The target was TraJ, the conjugative transfer regulator of the Escherichia coli IncF plasmid, with the sequence: MYPMDRIQQKHARQIDLLENLTAVIQDYPNPACIRDETGKFIFCNTLFHESFLTQDQSAEKWLLSQRDFCELISVTEMEAYRNEHTHLNLVEDVFIQNRFWTISVQSFLNGHRNIILWQFYDAAHVRHKDSYNQKTIVSDDIRNIIRKGK

The starting design was a 72-residue helical minibinder with the sequence: MKFTEEEKEAIRRFLEEYLEIKKEAREKLPKGASEEEAQEFSSRFSGVFADARKVLGKEAYEEFLRAIKDSR

The two are predicted to dock like this:
């Protein structure tokens, strides 16, 4: 049986993971963003802009103003590169601006380079088992996007 | 992954300080804290991290960050 990647490359446009992921998270009910391996923000969804950014502020400038969070999340990003799908890479109960958040950090291959997805959950809801199931559901949605490219 | 007893104690003290501020914020912020109260908590959190950066070496500070990440 042919490997599906080779057949798809021969007869169909290759699915762009980043393009599909961006479309799914654009109007997601939680703030989310995508970063590349160098830490550059590739995409920030609607709620990320509404929750964290002022009118003229870039995500990079915002992150610099959040130095303590930046240092904490960097440790979690390093772990996400080393972990695949077997562990939740979380930063729990982090105070950002005026709210507590729990952030999930996931690394995915996009071609030959990793991209990193951050998802922000209201920490009041993460204390429940249902909140962990919600994070699992989001991960499954992303996994399904990758599956669609087959 | 080996720290001196002094380093371990310093990490523990900063973590305890962080967790105490977090406990206070969790008790007060859901009750409708003002913008000024939220900013005060932000400043207190930033102070703990700043003090930890000054006191701890690089490896111990990274362990402090991991301890925060793993705490509940």
């Amino acid at each position: 049986m042919y490997p599906m990647d080779r057949i798809q490359q021969k007869h169909a446009r290759q699915i762009d993971l980043l393009e599909n992921l961006t479309a799914v998270i654009q109007d997601y009910p939680n703030p989310a963003c995508i970063r590349d391996e160098t830490g550059k923000f590739i995409f920030c969804n609607t709620l990320f802009h509404e929750s964290f950014l002022t009118q003229d502020q870039s995500a990079e400038k915002w992150l610099l103003s959040q130095r303590d969070f930046c240092e904490l999340i960097s440790v979690t990003e390093m772990e996400a590169y080393r972990n695949e799908h077997t562990h939740l890479n979380l930063v729990e109960d982090v105070f950002i601006q005026n709210r507590f958040w729990t952030i999930s950090v996931q690394s995915f291959l996009n071609g030959h380079r990793n991209i990193i997805l951050w998802q922000f959950y209201d920490a009041a809801h993460v204390r429940h088992k249902d909140s962990y199931n919600q994070k699992t559901i989001v991960s499954d949605d992303i996994r399904n996007i990758i599956r669609k490219g087959k | 992954m080996k720290f001196t007893e002094e380093e371990k104690e310093a990490i523990r003290r900063f973590l305890e300080e962080y967790l105490e501020i977090k406990k206070e914020a969790r008790e007060k912020l859901p009750k409708g804290a003002s913008e000024e109260e939220a900013q005060e908590f932000s400043s207190r959190f930033s102070g703990v991290f700043a003090d930890a950066r000054k006191v701890l070496g690089k490896e111990a500070y990274e362990e402090f960050l991991r301890a925060i990440k793993d705490s509940r």

The site on TraJ had a helical part and a strand part. In the first, the acidic D68, E71 and E79 lay alongside R67, L72, V75 and T76. In the second, the hydrophobic L90, V91, F95 and F100 were accompanied by the acidic E92 and D93. N98 in a loop and R127 in another helix completed the site. All structures and outcomes described here were computed from models of the interface, and none was measured.

## Variant 1: L29M

Against the target, the L29M form was predicted to perform better than the starting design, and it became the running best. The starting design could not be placed reliably on TraJ, whereas the variant could, with M29 in helix 1 just grazing target F100. Flexible, unbranched methionine may have fitted beside the ring more easily than leucine, although so marginal a contact hardly explained the gain.

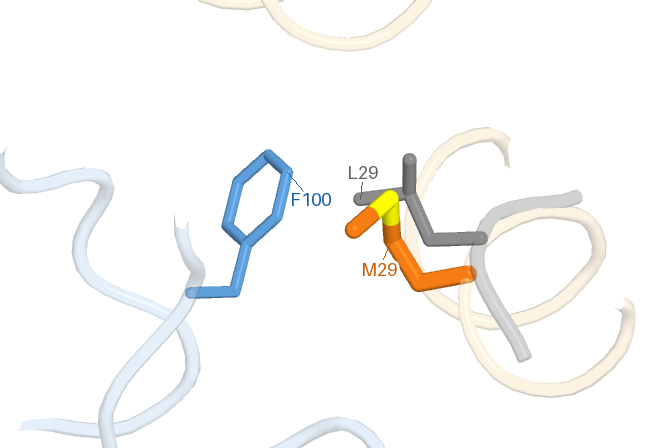
The L29M substitution beside target F100, with the old binder laid onto the new pose, the old side chain gray, the new one orange and the target blue. Here and below, any dashes link polar atoms that lie close in one sampled model; some don't hold up in repeat predictions, and the text doesn't count them.

## Variant 2: A25M and F45Y

Predicted binding strength for the A25M/F45Y variant was far lower than for the running best. A25 in helix 1 had rested against target F100, and F45 in helix 2 against target F95, but the variant had no dependable binding mode. Both substitutions added bulk, and tyrosine also brought a hydroxyl to a nonpolar contact, so either could have disturbed the fit.

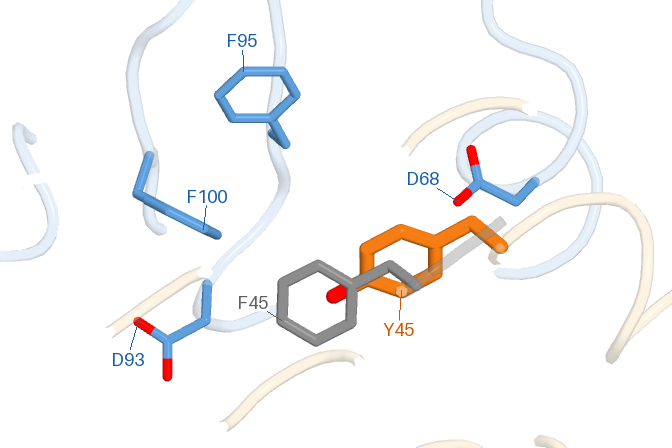
The F45Y substitution with target D68, D93, F95 and F100.

## Variant 3: R53Y and L65W

The modelled binding of the R53Y/L65W variant fell far short of the running best. R53 in helix 2 had formed a salt bridge with target E71, despite lying near the like-charged target R67, and L65 in helix 3 had nestled against target E71, L72 and V75. No reliable complex emerged after the changes, perhaps because tyrosine could not replace the charge or because tryptophan was too large for the space leucine had filled.

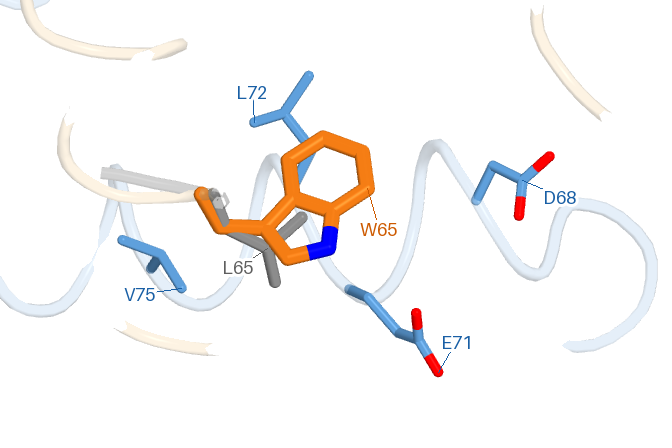
The L65W substitution, laid onto the earlier design's pose, with target D68, E71, L72 and V75.

## Variant 4: F41W and F49M

Together, F41W and F49M made predicted binding stronger, and both helix 2 substitutions were carried forward. F41 had made no consistent contact, whereas the larger W41 reached target F95. M49 lay against target D68, as F49 had. Elsewhere, binder K69 gained packing with target E79, and binder R26 came near the like-charged target R127. The new aromatic contact offered a plausible explanation, but neither substitution was tested alone.

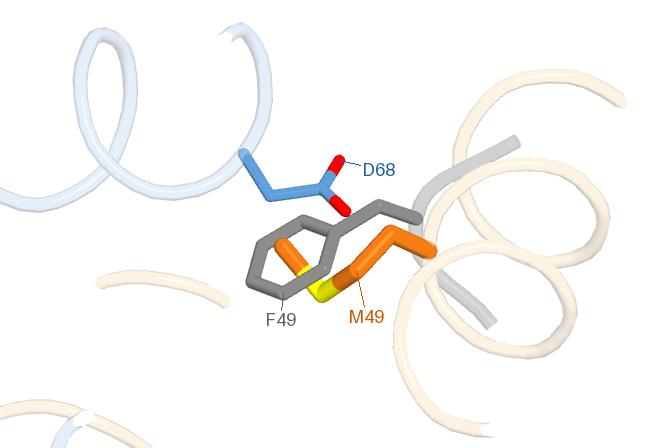
The F49M substitution beside target D68.

## Variant 5: Q39N and K69R

The Q39N/K69R form was computed to perform better than the running best and replaced it. In helix 2, Q39 had lacked a stable partner, while the shorter N39 hydrogen-bonded to target N98. In helix 3, R69 retained the lysine's salt bridge to target E79 and its contact with target T76, but now leaned on target V91 in place of E79.

Binder M29 also settled against target F100, and binder S42 gained packing with target F95 and a hydrogen bond to target N98. Hydrogen bonds from binder K22 and A33 to the backbone of target E92 and N98, respectively, were lost, as was a potentially repulsive approach of binder D70 to target E79. The gain may therefore have reflected a broader adjustment of the interface.

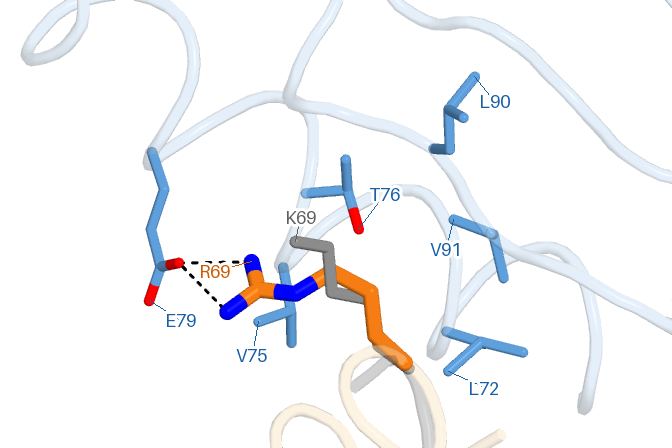
The K69R substitution with target L72, V75, T76, E79, L90 and V91.

## Variant 6: K22R and R72N

Binding strength for the K22R/R72N variant was predicted to be much lower than for the running best. K22 in helix 1 had lain against target D93 and F100, and arginine kept only the D93 contact. At the binder's C terminus, R72 had formed a salt bridge with target E92, whereas the neutral N72 only brushed target E92 and K135. Although binder R26 gained packing with target R127, binder N39 and S42 lost their hydrogen bonds to target N98, and binder R69 its salt bridge to target E79. The disturbance thus appeared to spread well beyond the substituted positions.

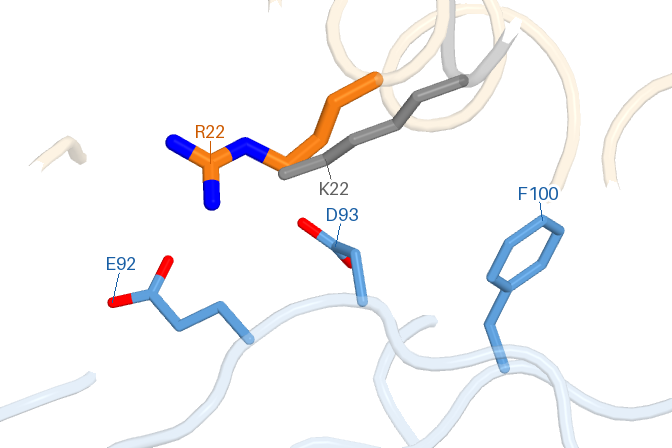
The K22R substitution with target E92, D93 and F100.

## Variant 7: K22R and S42A

In predicted binding, the K22R/S42A variant greatly underperformed the running best. Here R22 kept contact with both target D93 and F100. In helix 2, A42 lacked the hydroxyl that had bonded to target N98 and scarcely reached target F95. Binder N39 also lost its bond to target N98, and binder M29 its packing with target F100. Weaker anchoring around the target loop was a possible cause, though K22R, shared with the previous variant, remained as much a suspect as S42A.

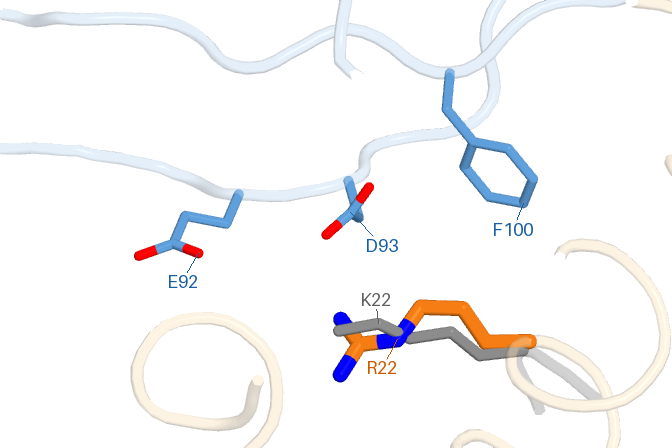
The K22R substitution in this variant, with target E92, D93 and F100.

## Variant 8: R26K, S46H and R72N

The combination of R26K, S46H and R72N made computed binding weaker. K26 in helix 1 preserved the arginine's contact with target F100 and added packing and a salt bridge with target D93. H46 in helix 2 kept the serine's hydrogen bond to target D68 and also pressed against that residue. N72 still touched target E92 but formed no salt bridge. That loss, or a cost of accommodating histidine, may have outweighed the added contacts.

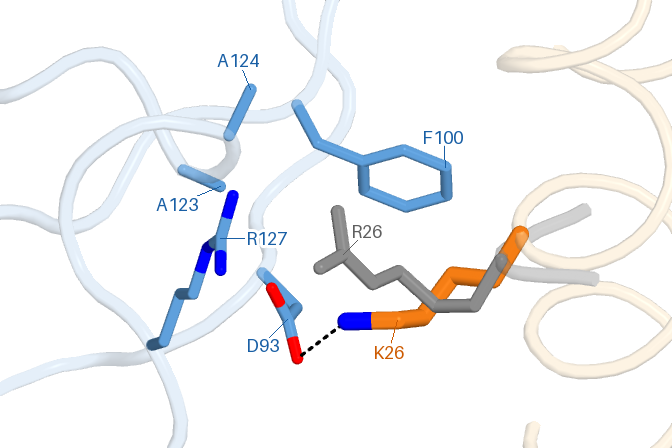
The R26K substitution with target D93, F100, A123, A124 and R127.

## Variant 9: E59D

The E59D form was predicted to perform on a par with the running best and was not adopted. Neither glutamate nor aspartate at this helix 3 position made lasting contact with TraJ, so shortening the side chain while keeping its charge presumably left the interface undisturbed.

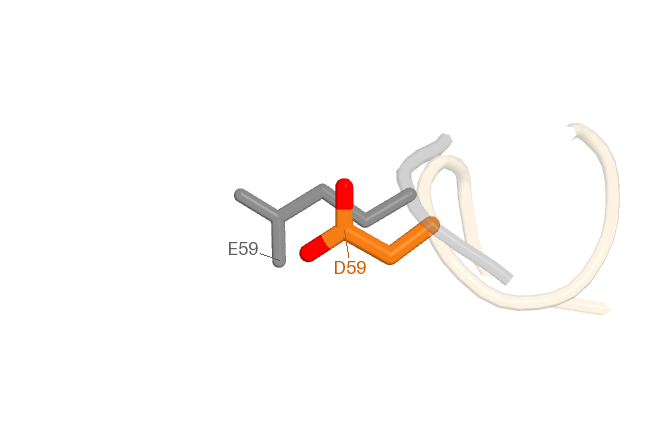
The E59D substitution, with no target residue close enough to be drawn.

## Variant 10: K22L, M49L and R53Y

Modelled binding strength for the K22L/M49L/R53Y variant was far below that of the running best. K22 had contacted target D93 and F100, M49 had contacted target D68, and R53 had formed salt bridges with target D68 and E71. The variant could not be positioned with confidence. Removing positive charges opposite an acidic surface was a likely cause, and R53Y had now featured in two large losses, but branching at position 49 could also have contributed.

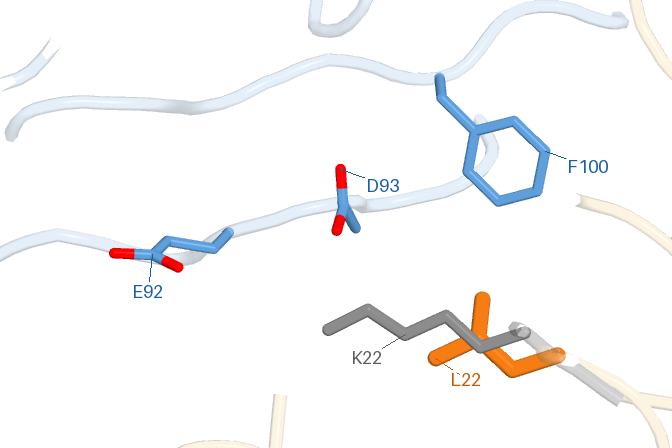
The K22L substitution with target E92, D93 and F100.

## Variant 11: R72N

The R72N variant's predicted binding underperformed the running best. Asparagine stayed against target E92 but gave up the salt bridge. Neither relief from the nearby positive charge of target K135 nor a new hydrogen bond from binder R26 to the backbone of target A123 compensated. This isolated substitution suggested that the terminal charge pair was useful. It could account for the decline in variant 8, and implied that K22R had added to the larger decline in variant 6.

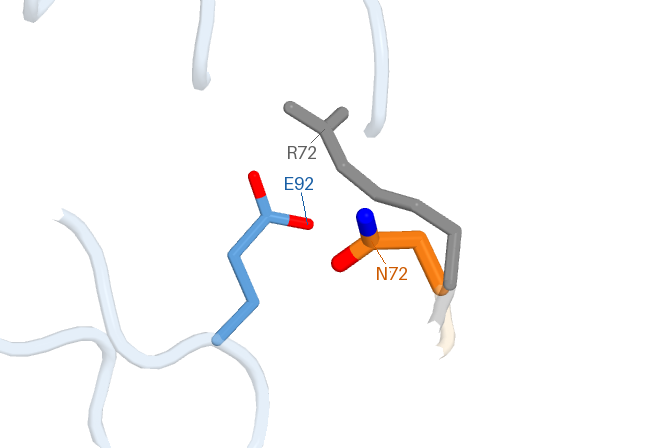
The R72N substitution beside target E92.

## Variant 12: R26K, F45Y and R69I

Introducing R26K, F45Y and R69I made expected binding much weaker. In the running best, R26 lay against target F100, F45 against target F95, and R69 against target T76 and V91 while pairing with target E79. The variant yielded no trustworthy arrangement. Isoleucine could not sustain a salt bridge, and F45Y had accompanied a large loss before, but their effects could not be separated from each other or from R26K.

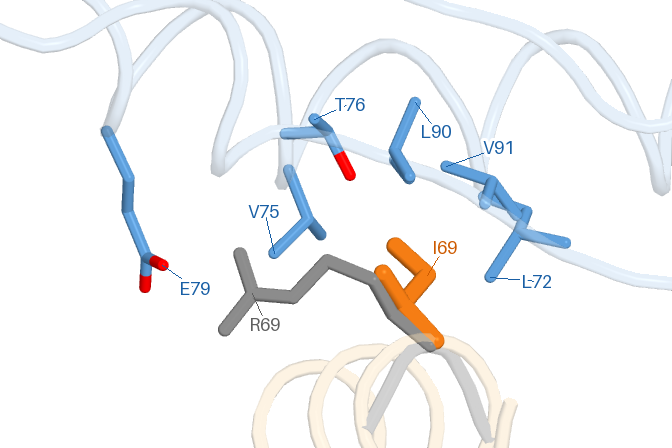
The R69I substitution, laid onto the earlier design's pose, with target residues including T76, E79 and V91.

## Variant 13: K22M, R26K and R53M

Against the target, the K22M/R26K/R53M form was predicted to perform far worse than the running best. K22 and R26 had both met target F100, and R53 had paired with target D68 and E71, but the variant's placement was uncertain. Methionine resembles the long nonpolar stem of lysine or arginine without the charge, so the result was consistent with a need for positive charge at position 22, position 53 or both.

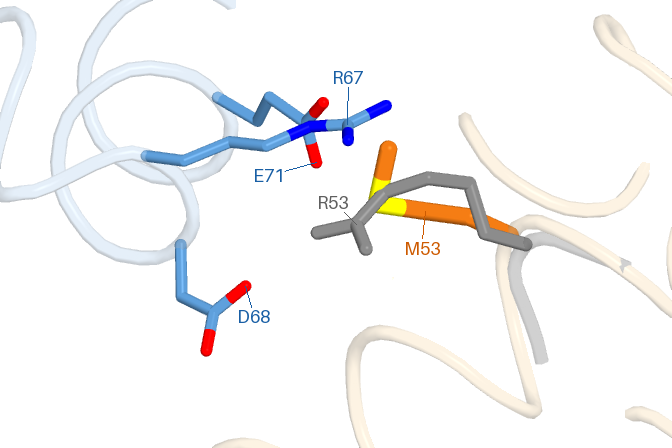
The R53M substitution, laid onto the earlier design's pose, with target R67, D68 and E71.

## Variant 14: A38I and W41M

Computed binding strength for the A38I/W41M variant was much lower than for the running best. These helix 2 positions had supplied contacts from A38 to target N98 and from W41 to target F95, and no convincing complex formed after the changes. Methionine may have been a poor replacement for the broad indole ring, or the β-branched isoleucine may have sat awkwardly in the helix beside the target loop.

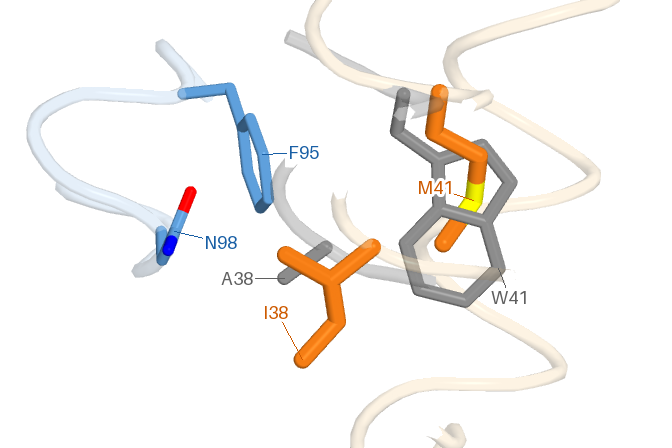
The A38I and W41M substitutions, laid onto the earlier design's pose, with target F95 and N98.

## Variant 15: A25N and I68V

The A25N/I68V variant's modelled binding lagged far behind the running best. A25 had sat against target F100, and I68 in helix 3 against target L72, but the variant had no well-defined position on TraJ. Asparagine brought a larger, polar group to an aromatic contact, while valine shortened a hydrophobic one. Either could have spoiled the packing.

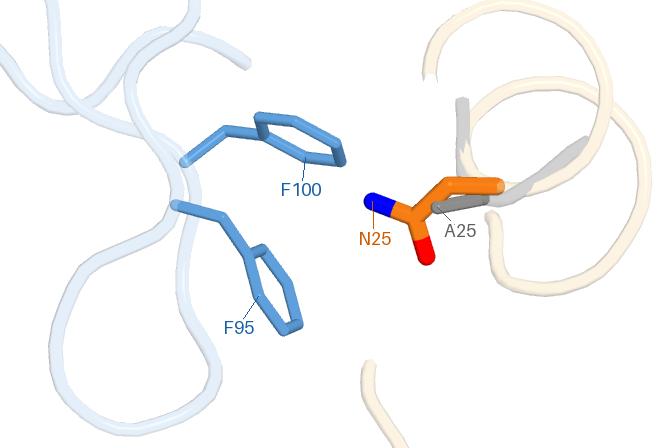
The A25N substitution, laid onto the earlier design's pose, with target F95 and F100.

## Variant 16: R26K, A38K and E62V

Together, R26K, A38K and E62V made predicted binding stronger, and all three were carried forward. As in variant 8, K26 kept the contact with target F100 and added packing and a salt bridge with target D93. K38 lay against target N98 as alanine had, and V62 in helix 3 just reached target V75, where E62 had made no persistent contact. Binder S42 lost its hydrogen bond to target N98, which was evidently dispensable here.

The new salt bridge may have helped, as may the shift toward positive charge opposite an acidic site. R26K had also appeared in three poorer variants, however, and was never tested alone, so the credit belonged to the combination.

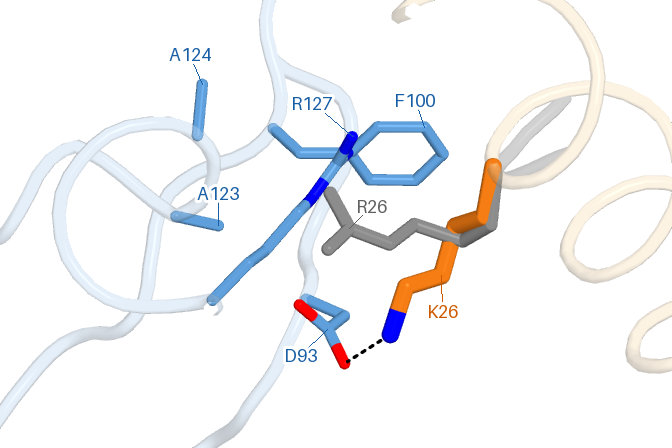
The R26K substitution in this variant, with target D93, F100, A123, A124 and R127.

## Variant 17: A25F, P30Y and R69H

The A25F/P30Y/R69H form was predicted to perform far worse than the running best. A25 had contacted target F100, P30 in helix 1 had had no regular partner, and R69 had paired with target E79 while touching target V91. The variant could not be placed reliably. Phenylalanine may have crowded the interface, and the shorter, mostly neutral histidine was unlikely to preserve the salt bridge. Replacing proline could also have altered the local backbone.

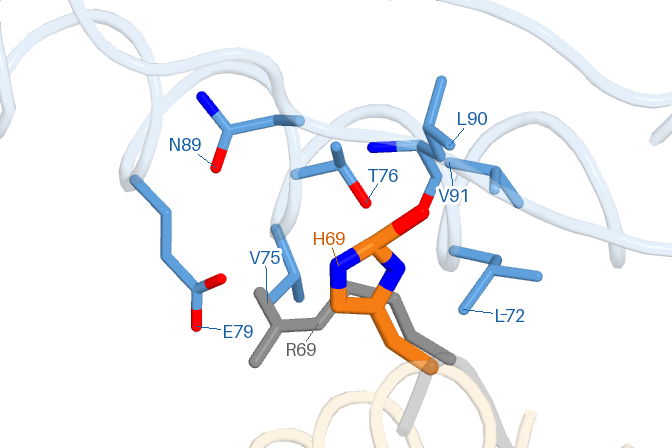
The R69H substitution with target residues including T76, E79 and V91.

## The final design and the preferences of the site

Variant 16 was the best design overall and was predicted to bind far better than the starting design. It carried R26K, L29M, A38K, Q39N, F41W, F49M, E62V and K69R, and its interface was modelled with confidence.

Its sequence was: MKFTEEEKEAIRRFLEEYLEIKKEAKEKMPKGASEEEKNEWSSRFSGVMADARKVLGKEAYVEFLRAIRDSR

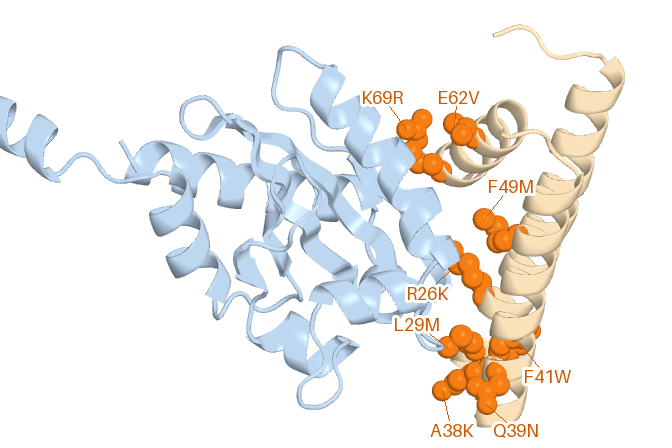
The whole final complex, with the target pale blue, the binder pale orange and the side chains that differ from the start shown as orange spheres.

The predictions favored close nonpolar packing around target F95 and F100, supplied by aromatic W41 and F45, flexible M29 and small A25 on the binder. On the helical part of the site, the binder's aliphatic L65 and I68 covered target L72, with L65 also meeting target V75, while binder M49 lay against target D68. Hydrogen bonds ran from binder N39, S46 and Y61 to target N98, D68 and E71, respectively.

Around this packing, the predictions favored basic side chains facing the target's acids: lysines at 22 and 26 beside target D93, R53 at target D68 and E71, and R66 and R69 at target E79. Arginine was also preferred to asparagine at 72, although it was not among the final contacts.

The changes to avoid were enlarging A25 or L65, adding a hydroxyl to F45, replacing K22 even with arginine, removing the ring at 41, and removing the charge at 53 or 69. Each accompanied a large predicted loss, but always alongside other substitutions, so these cautions remained inferences about the individual positions.